Editing an antibody Fv against a Streptomyces helicase associated domain-containing protein

The target was a helicase associated domain-containing protein from Streptomyces, possibly just one domain of it: MRRPRGTSNWAFTRGLRAARTFWRSHPHLDVPRTYKCTADGYPLDLGRWIRERRRNPAQLNREELDALQALDMRWA

We started from this Fv, numbered sequentially along its heavy (H:) and light (L:) chains, with target residues left unprefixed: VH: QVQLQQSGTELKKPGASVKISCKATGYSYRYYVIEWIKQRPGHGLEWIGEIFLHVGFTNYNENFKGKATFTANTSSNTVYMQLSSLTSEDSAVYYCARVDMRSRARYWGQGTLVTVSA VL: DIVMTQSQKFMSTSVGDRVSVTCKASQNGKGLAAWYQEKPGQSPKTLIYSANKRASGVPDRFTGSASGTDFTLTITNVQSEDLAEYFCQQQSADIFTFGGGTKLEIK

Modelled complex:
Amino acid sequence: MRRPRGTSNWAFTRGLRAARTFWRSHPHLDVPRTYKCTADGYPLDLGRWIRERRRNPAQLNREELDALQALDMRWA
Amino acid sequence: QVQLQQSGTELKKPGASVKISCKATGYSYRYYVIEWIKQRPGHGLEWIGEIFLHVGFTNYNENFKGKATFTANTSSNTVYMQLSSLTSEDSAVYYCARVDMRSRARYWGQGTLVTVSA
Amino acid sequence: DIVMTQSQKFMSTSVGDRVSVTCKASQNGKGLAAWYQEKPGQSPKTLIYSANKRASGVPDRFTGSASGTDFTLTITNVQSEDLAEYFCQQQSADIFTFGGGTKLEIK
């Protein structure tokens, strides 16, 4: 199976899955800035992934916004 | 309040398939994560999987891959679970559920009884 | 996958008592348990998430705790309405697994 590249739908889906796993274990999505994990067998800097999306919601399409809102993402 | 309303009781023969609906009505978050749970007497609860409604990806319990398939109609806020190649072991009550983001409480539909008999 | 084991299938207690329902995970996976209450004729309801946090509206007589792979739901001052089946669930893996359930009877 090939590893996805860039900011494609695959990159969002992998980050979202990791965020969902974090959410399952914690009462929030306040992921520490240095938090790293493994998602789909590959390293993921989840802290960075969350910060980038929280900081600039205008770069997300409607489905991405709604998915993160479903995990109670705080925006700014 | 969000309520999940499921389709009614299903009576099926072995080898058939069934499609169960779960419609979200009421408030908030557009119901973007719906989970499915199986309950058989004496077997407790089994998590089947989940669907993220608007991004279209799913997570399945390995034991249900090939058995369960999730789909959605986002315009009607309805998710579906199809069970294929039914056997008597598929006879159960099936629940859909969502999680309240703040209270972390899981809100369950009323359940759908599926009975598989020859 | 993590197997969640509730070794006691039935427990009996009296109003006003303290009772503990236990659950053991097969792996120490940083997992936190959730606890669900299923009253007769009702859908399950969440009591505890993240091992020790009460869901909204749950009385403070319900307390969750964890030690390694051992998870405990403690009910103090048991009330007659606590007649239910109690299930644990692991919350830290990519998939969820439930315990087999413990039926609590109130005398």

Every structure and binding effect here was computed rather than measured, and may be mistaken.

1. We begin with H:R104→N, in CDR-H3. The starting design had no reliable placement on the target, so we cannot say what the arginine touched. Predicted binding was unchanged. The candidate could not be placed either, and the arginine stayed.

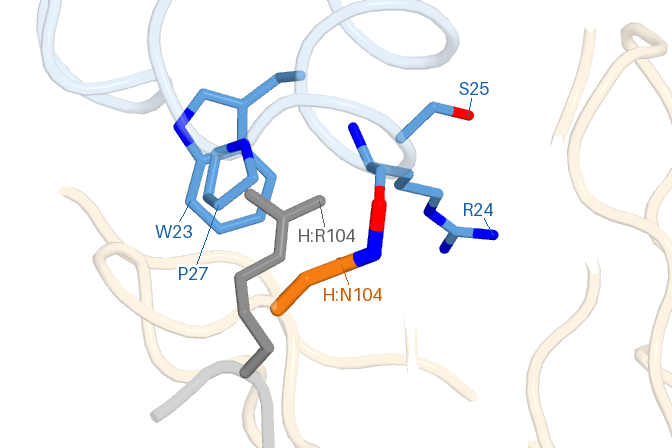
H:R104→N near target W23, R24, S25 and P27, with the old binder overlaid on the new pose, the old side chain gray, the new one orange and the target blue. Only one of the repeated predictions is pictured each time, with dashes for its possible hydrogen bonds; the text counts only contacts that most of the models share.

2. Next came two edits together, H:R30→E in CDR-H1 and H:E50→L in CDR-H2, again with no known contacts. Predicted binding was reduced. With the pose still uncertain, no contacts explained the drop, and neither edit could be singled out. Both were dropped.

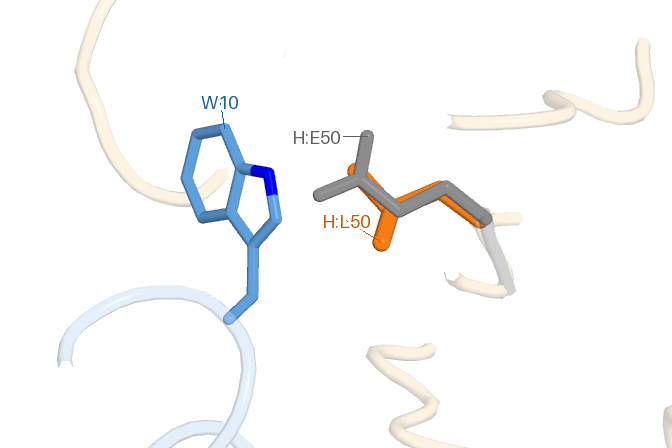
H:E50→L and target W10, with the old binder overlaid on the new pose.

3. This candidate paired H:M101→G in CDR-H3 with L:F96→L in CDR-L3, where the old residues' partners were likewise unknown. The pair was predicted to strengthen binding, and it became the best design so far. Now we had a credible pose: H:G101 brushed W23, P27 and D72, while L:L96 rested against R24. Removing bulk may have let the loops settle onto the target, though the credit could not be divided.

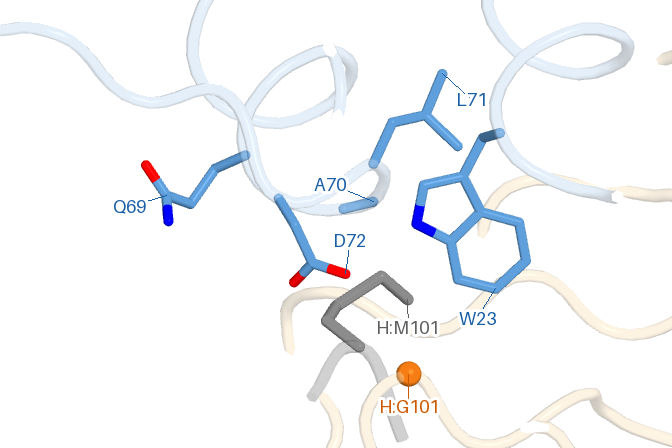
H:M101→G among target W23, Q69, A70, L71 and D72.

4. Then H:V99→L lengthened a CDR-H3 side chain that lay against W23. Predicted binding improved, making this the best design so far. Leucine reached R24 as well as W23, and L:Q91 gained hydrogen bonds to R24 and the T21 backbone. Those gains apparently outweighed losing the packing of H:R104 against W23 and a hydrogen bond from L:D94 to T21.

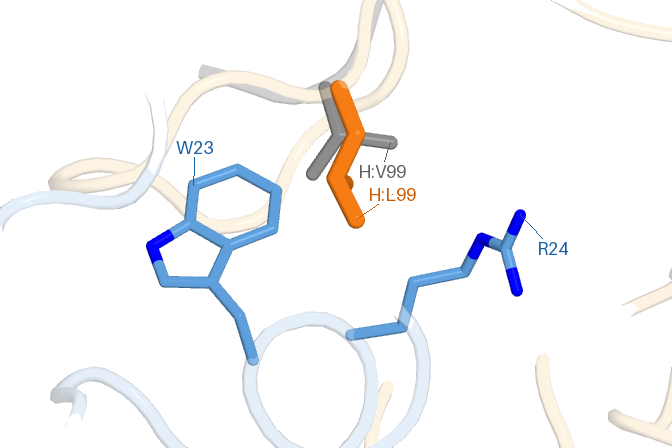
H:V99→L beside target W23 and R24.

5. In CDR-H1, H:Y31→K replaced a tyrosine lying across D66, Q69 and A70. Predicted binding was essentially unchanged, so tyrosine stayed. Lysine lost Q69 but kept D66 and A70. Its long side chain, with a positive charge near acidic D66, plausibly stood in for the ring.

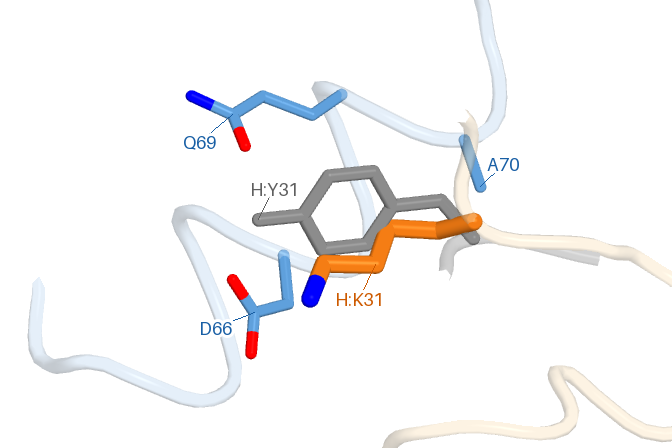
H:Y31→K beside target D66, Q69 and A70.

6. Over in CDR-L1, L:L32→I changed a leucine that only grazed S25. The edit was predicted to weaken binding. Isoleucine sat more firmly against S25, and L:S50 gained a hydrogen bond to that residue's backbone. But L:Q91 let go of T21, and H:F52 of A70, so the local gain seems to have cost more elsewhere.

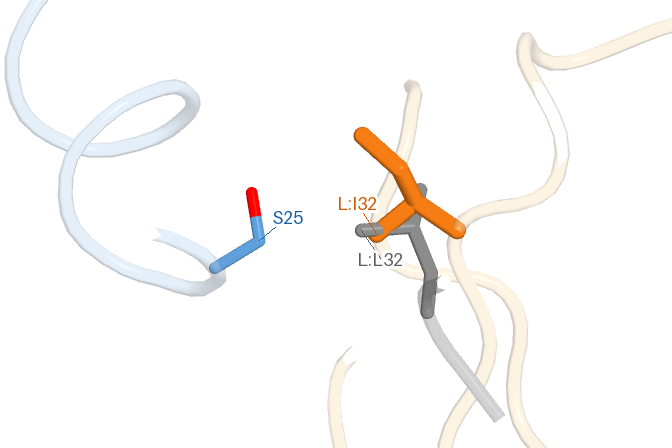
L:L32→I next to target S25.

7. H:V55→K put lysine into CDR-H2, where valine had leaned on E63. Predicted binding was sharply reduced. You might expect a salt bridge with that glutamate, but the lysine merely skimmed N9. It was probably too long for the space beside E63.

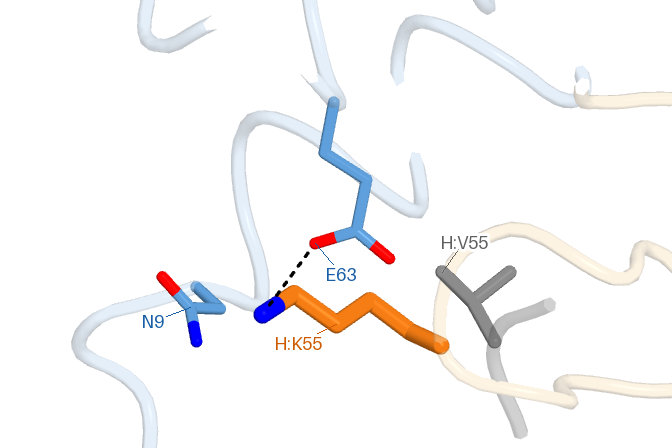
H:V55→K with target N9 and E63, the old binder overlaid on the new pose.

8. L:L96→Y placed an aromatic ring where the CDR-L3 leucine met R24. This was predicted to weaken binding greatly. Tyrosine still touched R24, but the pose shifted. Despite some new contacts, H:E35 lost its salt bridge to R20, and H:F57 left F12 and A67 for R17. The ring may have been too bulky, which would also fit the earlier gain when phenylalanine was removed here alongside another edit.

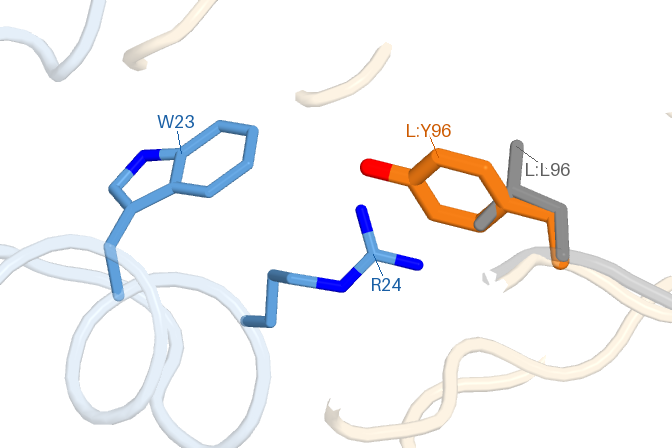
L:L96→Y near target W23 and R24, the old binder overlaid on the new pose.

9. In the same loop, L:A93→F enlarged an alanine in faint contact with T21. Predicted binding was reduced. The ring made only glancing contact with T21 and R24, while L:Q91 lost its hydrogen bonds to both. The extra bulk apparently disturbed a neighbor and offered little in return.

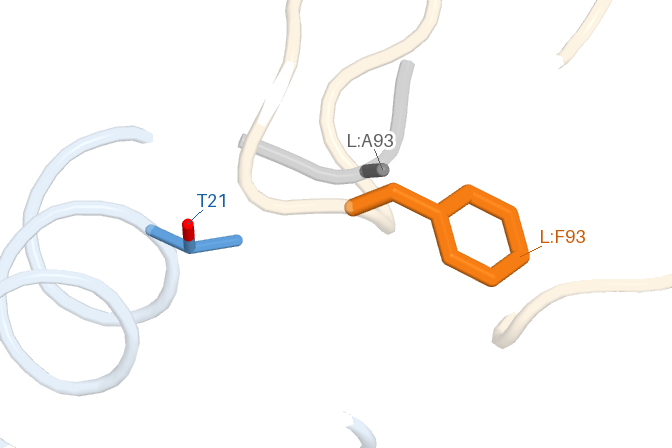
L:A93→F next to target T21.

10. Back in CDR-H3, H:R104→P replaced an arginine that now hydrogen-bonded to the backbone of W23 and R24 and lay against P27. Predicted binding fell steeply. Proline, which cannot donate such bonds, scarcely reached P27, and L:Q91 again lost T21 and R24. Asparagine had been neutral here, but in a design without a settled pose, so the arginine probably mattered only once this interface had formed. Proline may also have distorted the loop.

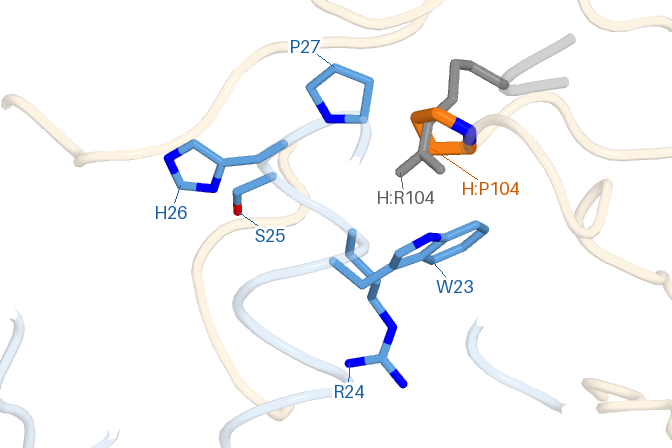
H:R104→P along target W23 through P27.

11. H:Y31→S shortened the CDR-H1 residue that spanned D66, Q69 and A70. The candidate was predicted to bind more weakly. Serine reached only D66, while R20 traded its contacts with H:V33 and H:E35 for a salt bridge with L:D94. Since lysine had been tolerated, enough length to reach A70 seemed to matter more than the ring itself.

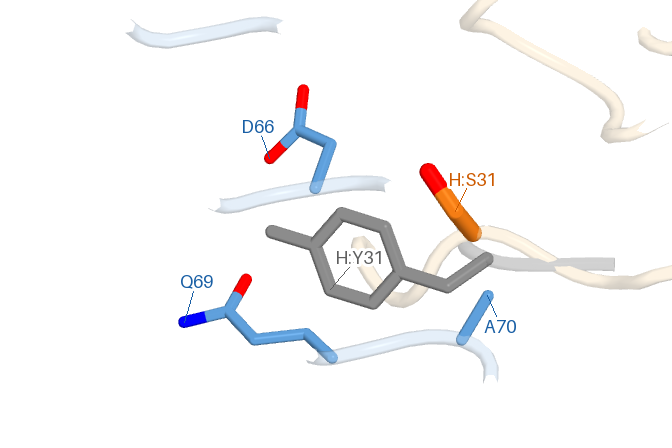
H:Y31→S beside target D66, Q69 and A70.

12. H:L99→R brought a charge to the CDR-H3 position nestled against W23 and R24. Predicted binding was greatly reduced, and the Fv could no longer be placed reliably. Valine and leucine, both nonpolar, had each supported a pose. A longer, positive side chain likely crowded the site and repelled R24.

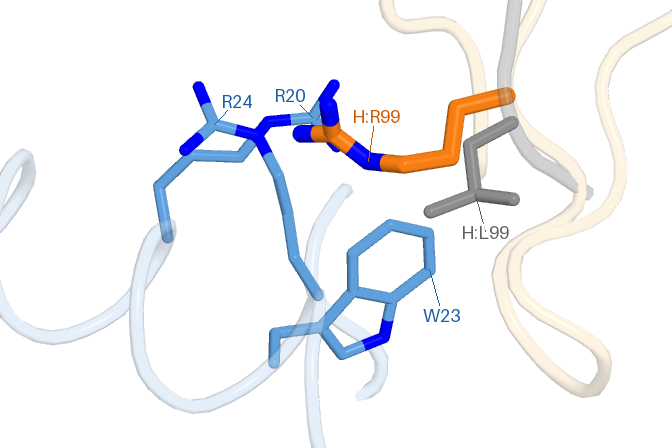
H:L99→R near target R20, W23 and R24, the candidate overlaid on the earlier pose.

13. Nearby, H:G101→F added a ring where glycine lightly touched W23, P27 and D72. The edit was predicted to weaken binding severely. Phenylalanine did pack against W23, A70 and D72, but H:F52 lost A67, and H:F57 lost F12 and A67 while picking up T13. Filling this space may have levered CDR-H2 off its hydrophobic patch, consistent with the earlier gain when methionine was removed as part of a pair.

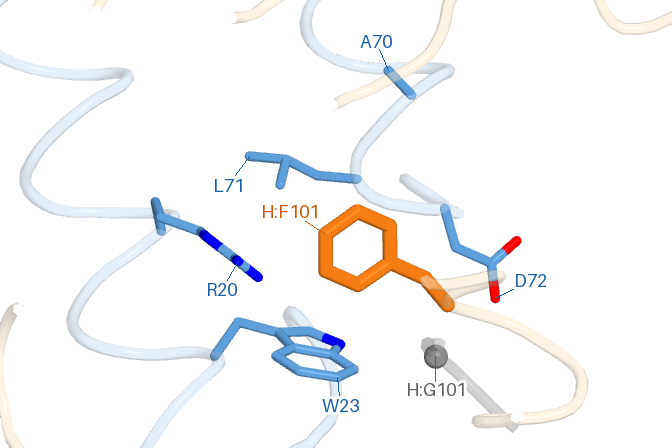
H:G101→F among target R20, W23, A70, L71 and D72.

14. L:L32→Y returned to the CDR-L1 leucine at the edge of S25. Predicted binding was reduced. Tyrosine lay against S25 and H26 and hydrogen-bonded to the latter, while H:R104 and L:S50 gained bonds to the target backbone. Yet L:Q91 lost T21 and R24. As with isoleucine, closer contact here seemed to pull CDR-L3 out of position.

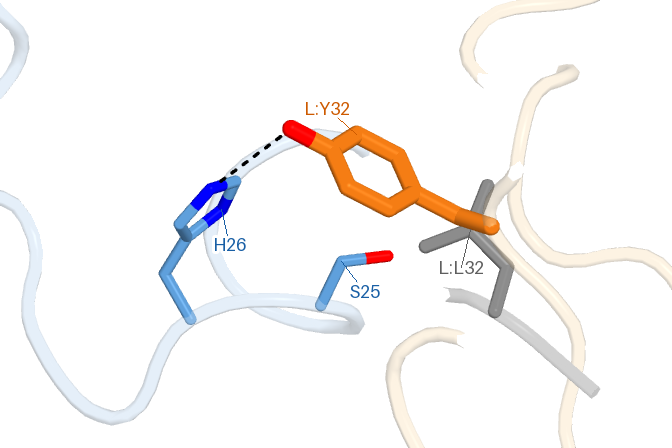
L:L32→Y beside target S25 and H26.

15. This candidate combined H:F52→I and H:V55→H in CDR-H2. The phenylalanine had covered L16, A67, A70 and L71, and the valine had touched E63. Together the edits were predicted to weaken binding greatly, and no dependable pose remained. Losing the broad ring, crowding E63 or both could have been responsible.

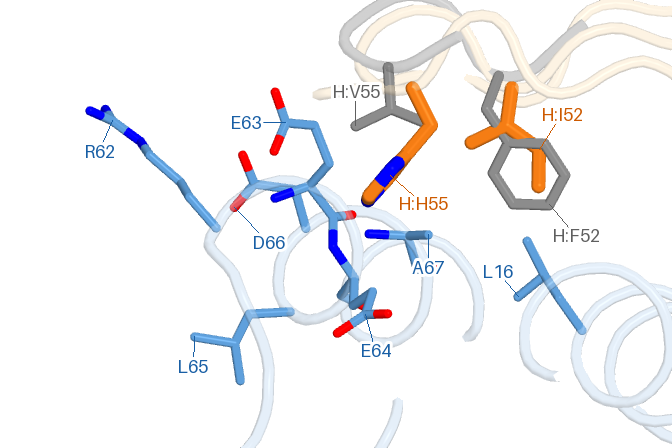
H:F52→I and H:V55→H near target L16 and R62 through A67, the candidate overlaid on the earlier pose.

16. H:E50→Y replaced the CDR-H2 glutamate that formed salt bridges with R20 and R24. Predicted binding dropped sharply, and the placement again became uncertain. A bulky, neutral ring presumably could not replace a negative charge serving both arginines. Leucine here had also been part of an unfavorable pair.

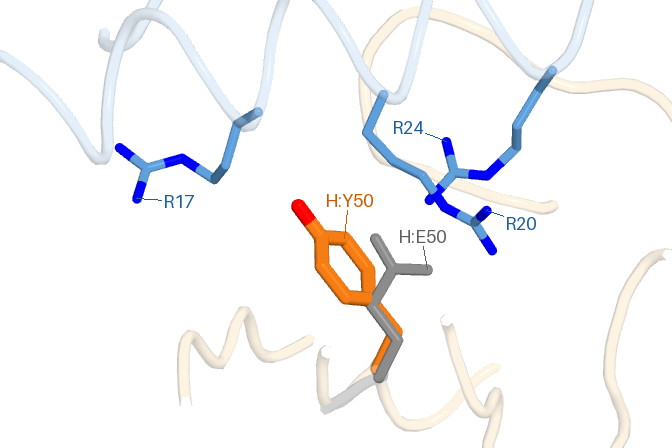
H:E50→Y near target R17, R20 and R24, the candidate overlaid on the earlier pose.

17. H:V55→A trimmed the CDR-H2 valine resting on E63. Predicted binding improved, and the edit was kept. Alanine touched E63, D66 and A67, H:F57 added T13 and E63, and H:R104 gained a hydrogen bond to the H26 backbone, although H:V33 and H:E35 lost R20. The smaller side chain probably let the loop sit closer, in keeping with the poor showing of the candidates carrying lysine or histidine.

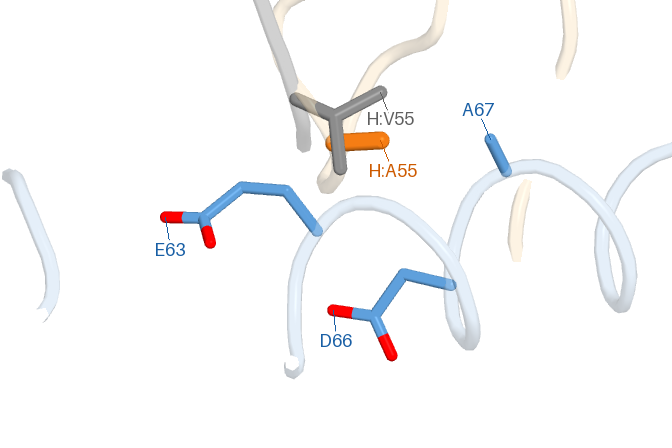
H:V55→A against target E63, D66 and A67.

That candidate was the best overall. It carried H:V55→A, H:V99→L, H:M101→G and L:F96→L, and its predicted binding was greatly improved over the start: VH: QVQLQQSGTELKKPGASVKISCKATGYSYRYYVIEWIKQRPGHGLEWIGEIFLHAGFTNYNENFKGKATFTANTSSNTVYMQLSSLTSEDSAVYYCARLDGRSRARYWGQGTLVTVSA VL: DIVMTQSQKFMSTSVGDRVSVTCKASQNGKGLAAWYQEKPGQSPKTLIYSANKRASGVPDRFTGSASGTDFTLTITNVQSEDLAEYFCQQQSADILTFGGGTKLEIK

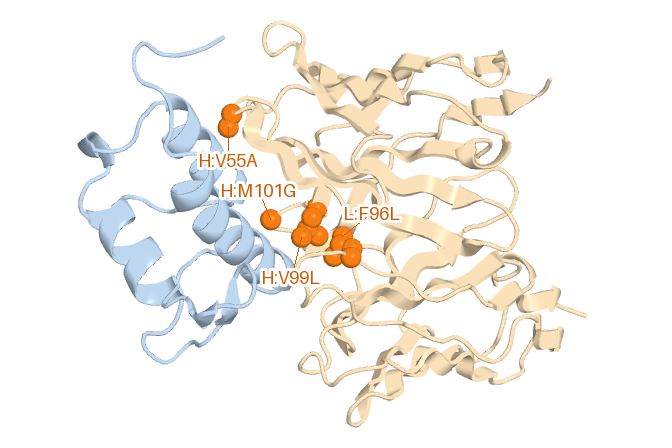
The final complex, with the target pale blue, the binder pale orange and the side chains that differ from the start as orange spheres.

So what did this target want? Around R20, W23 and R24, the predictions favored negative charge beside medium-sized nonpolar side chains. H:E50 paired with both arginines and L:D94 with R20, while H:L99 lay against W23 and R24, and L:L96 against R24. The backbones of L:A93 and L:D94 also hydrogen-bonded to R24, and H:R104 supplied hydrogen bonds to the nearby target backbone.

On the hydrophobic patch of F12, L16, A67, A70 and L71, the predictions favored the aromatic rings of H:F52 and H:F57. They also preferred a long side chain at H:Y31 and very small ones at H:A55 and H:G101, which probably allowed a close approach.

They disfavored arginine in place of H:L99, proline in place of H:R104, and removal of the acid at H:E50. Added bulk at H:A55, H:G101, L:A93 or L:L96 also fared poorly, as did both replacements of L:L32. Several of those edits made new contacts while predicted binding fell, so a local gain had to be weighed against what it displaced elsewhere.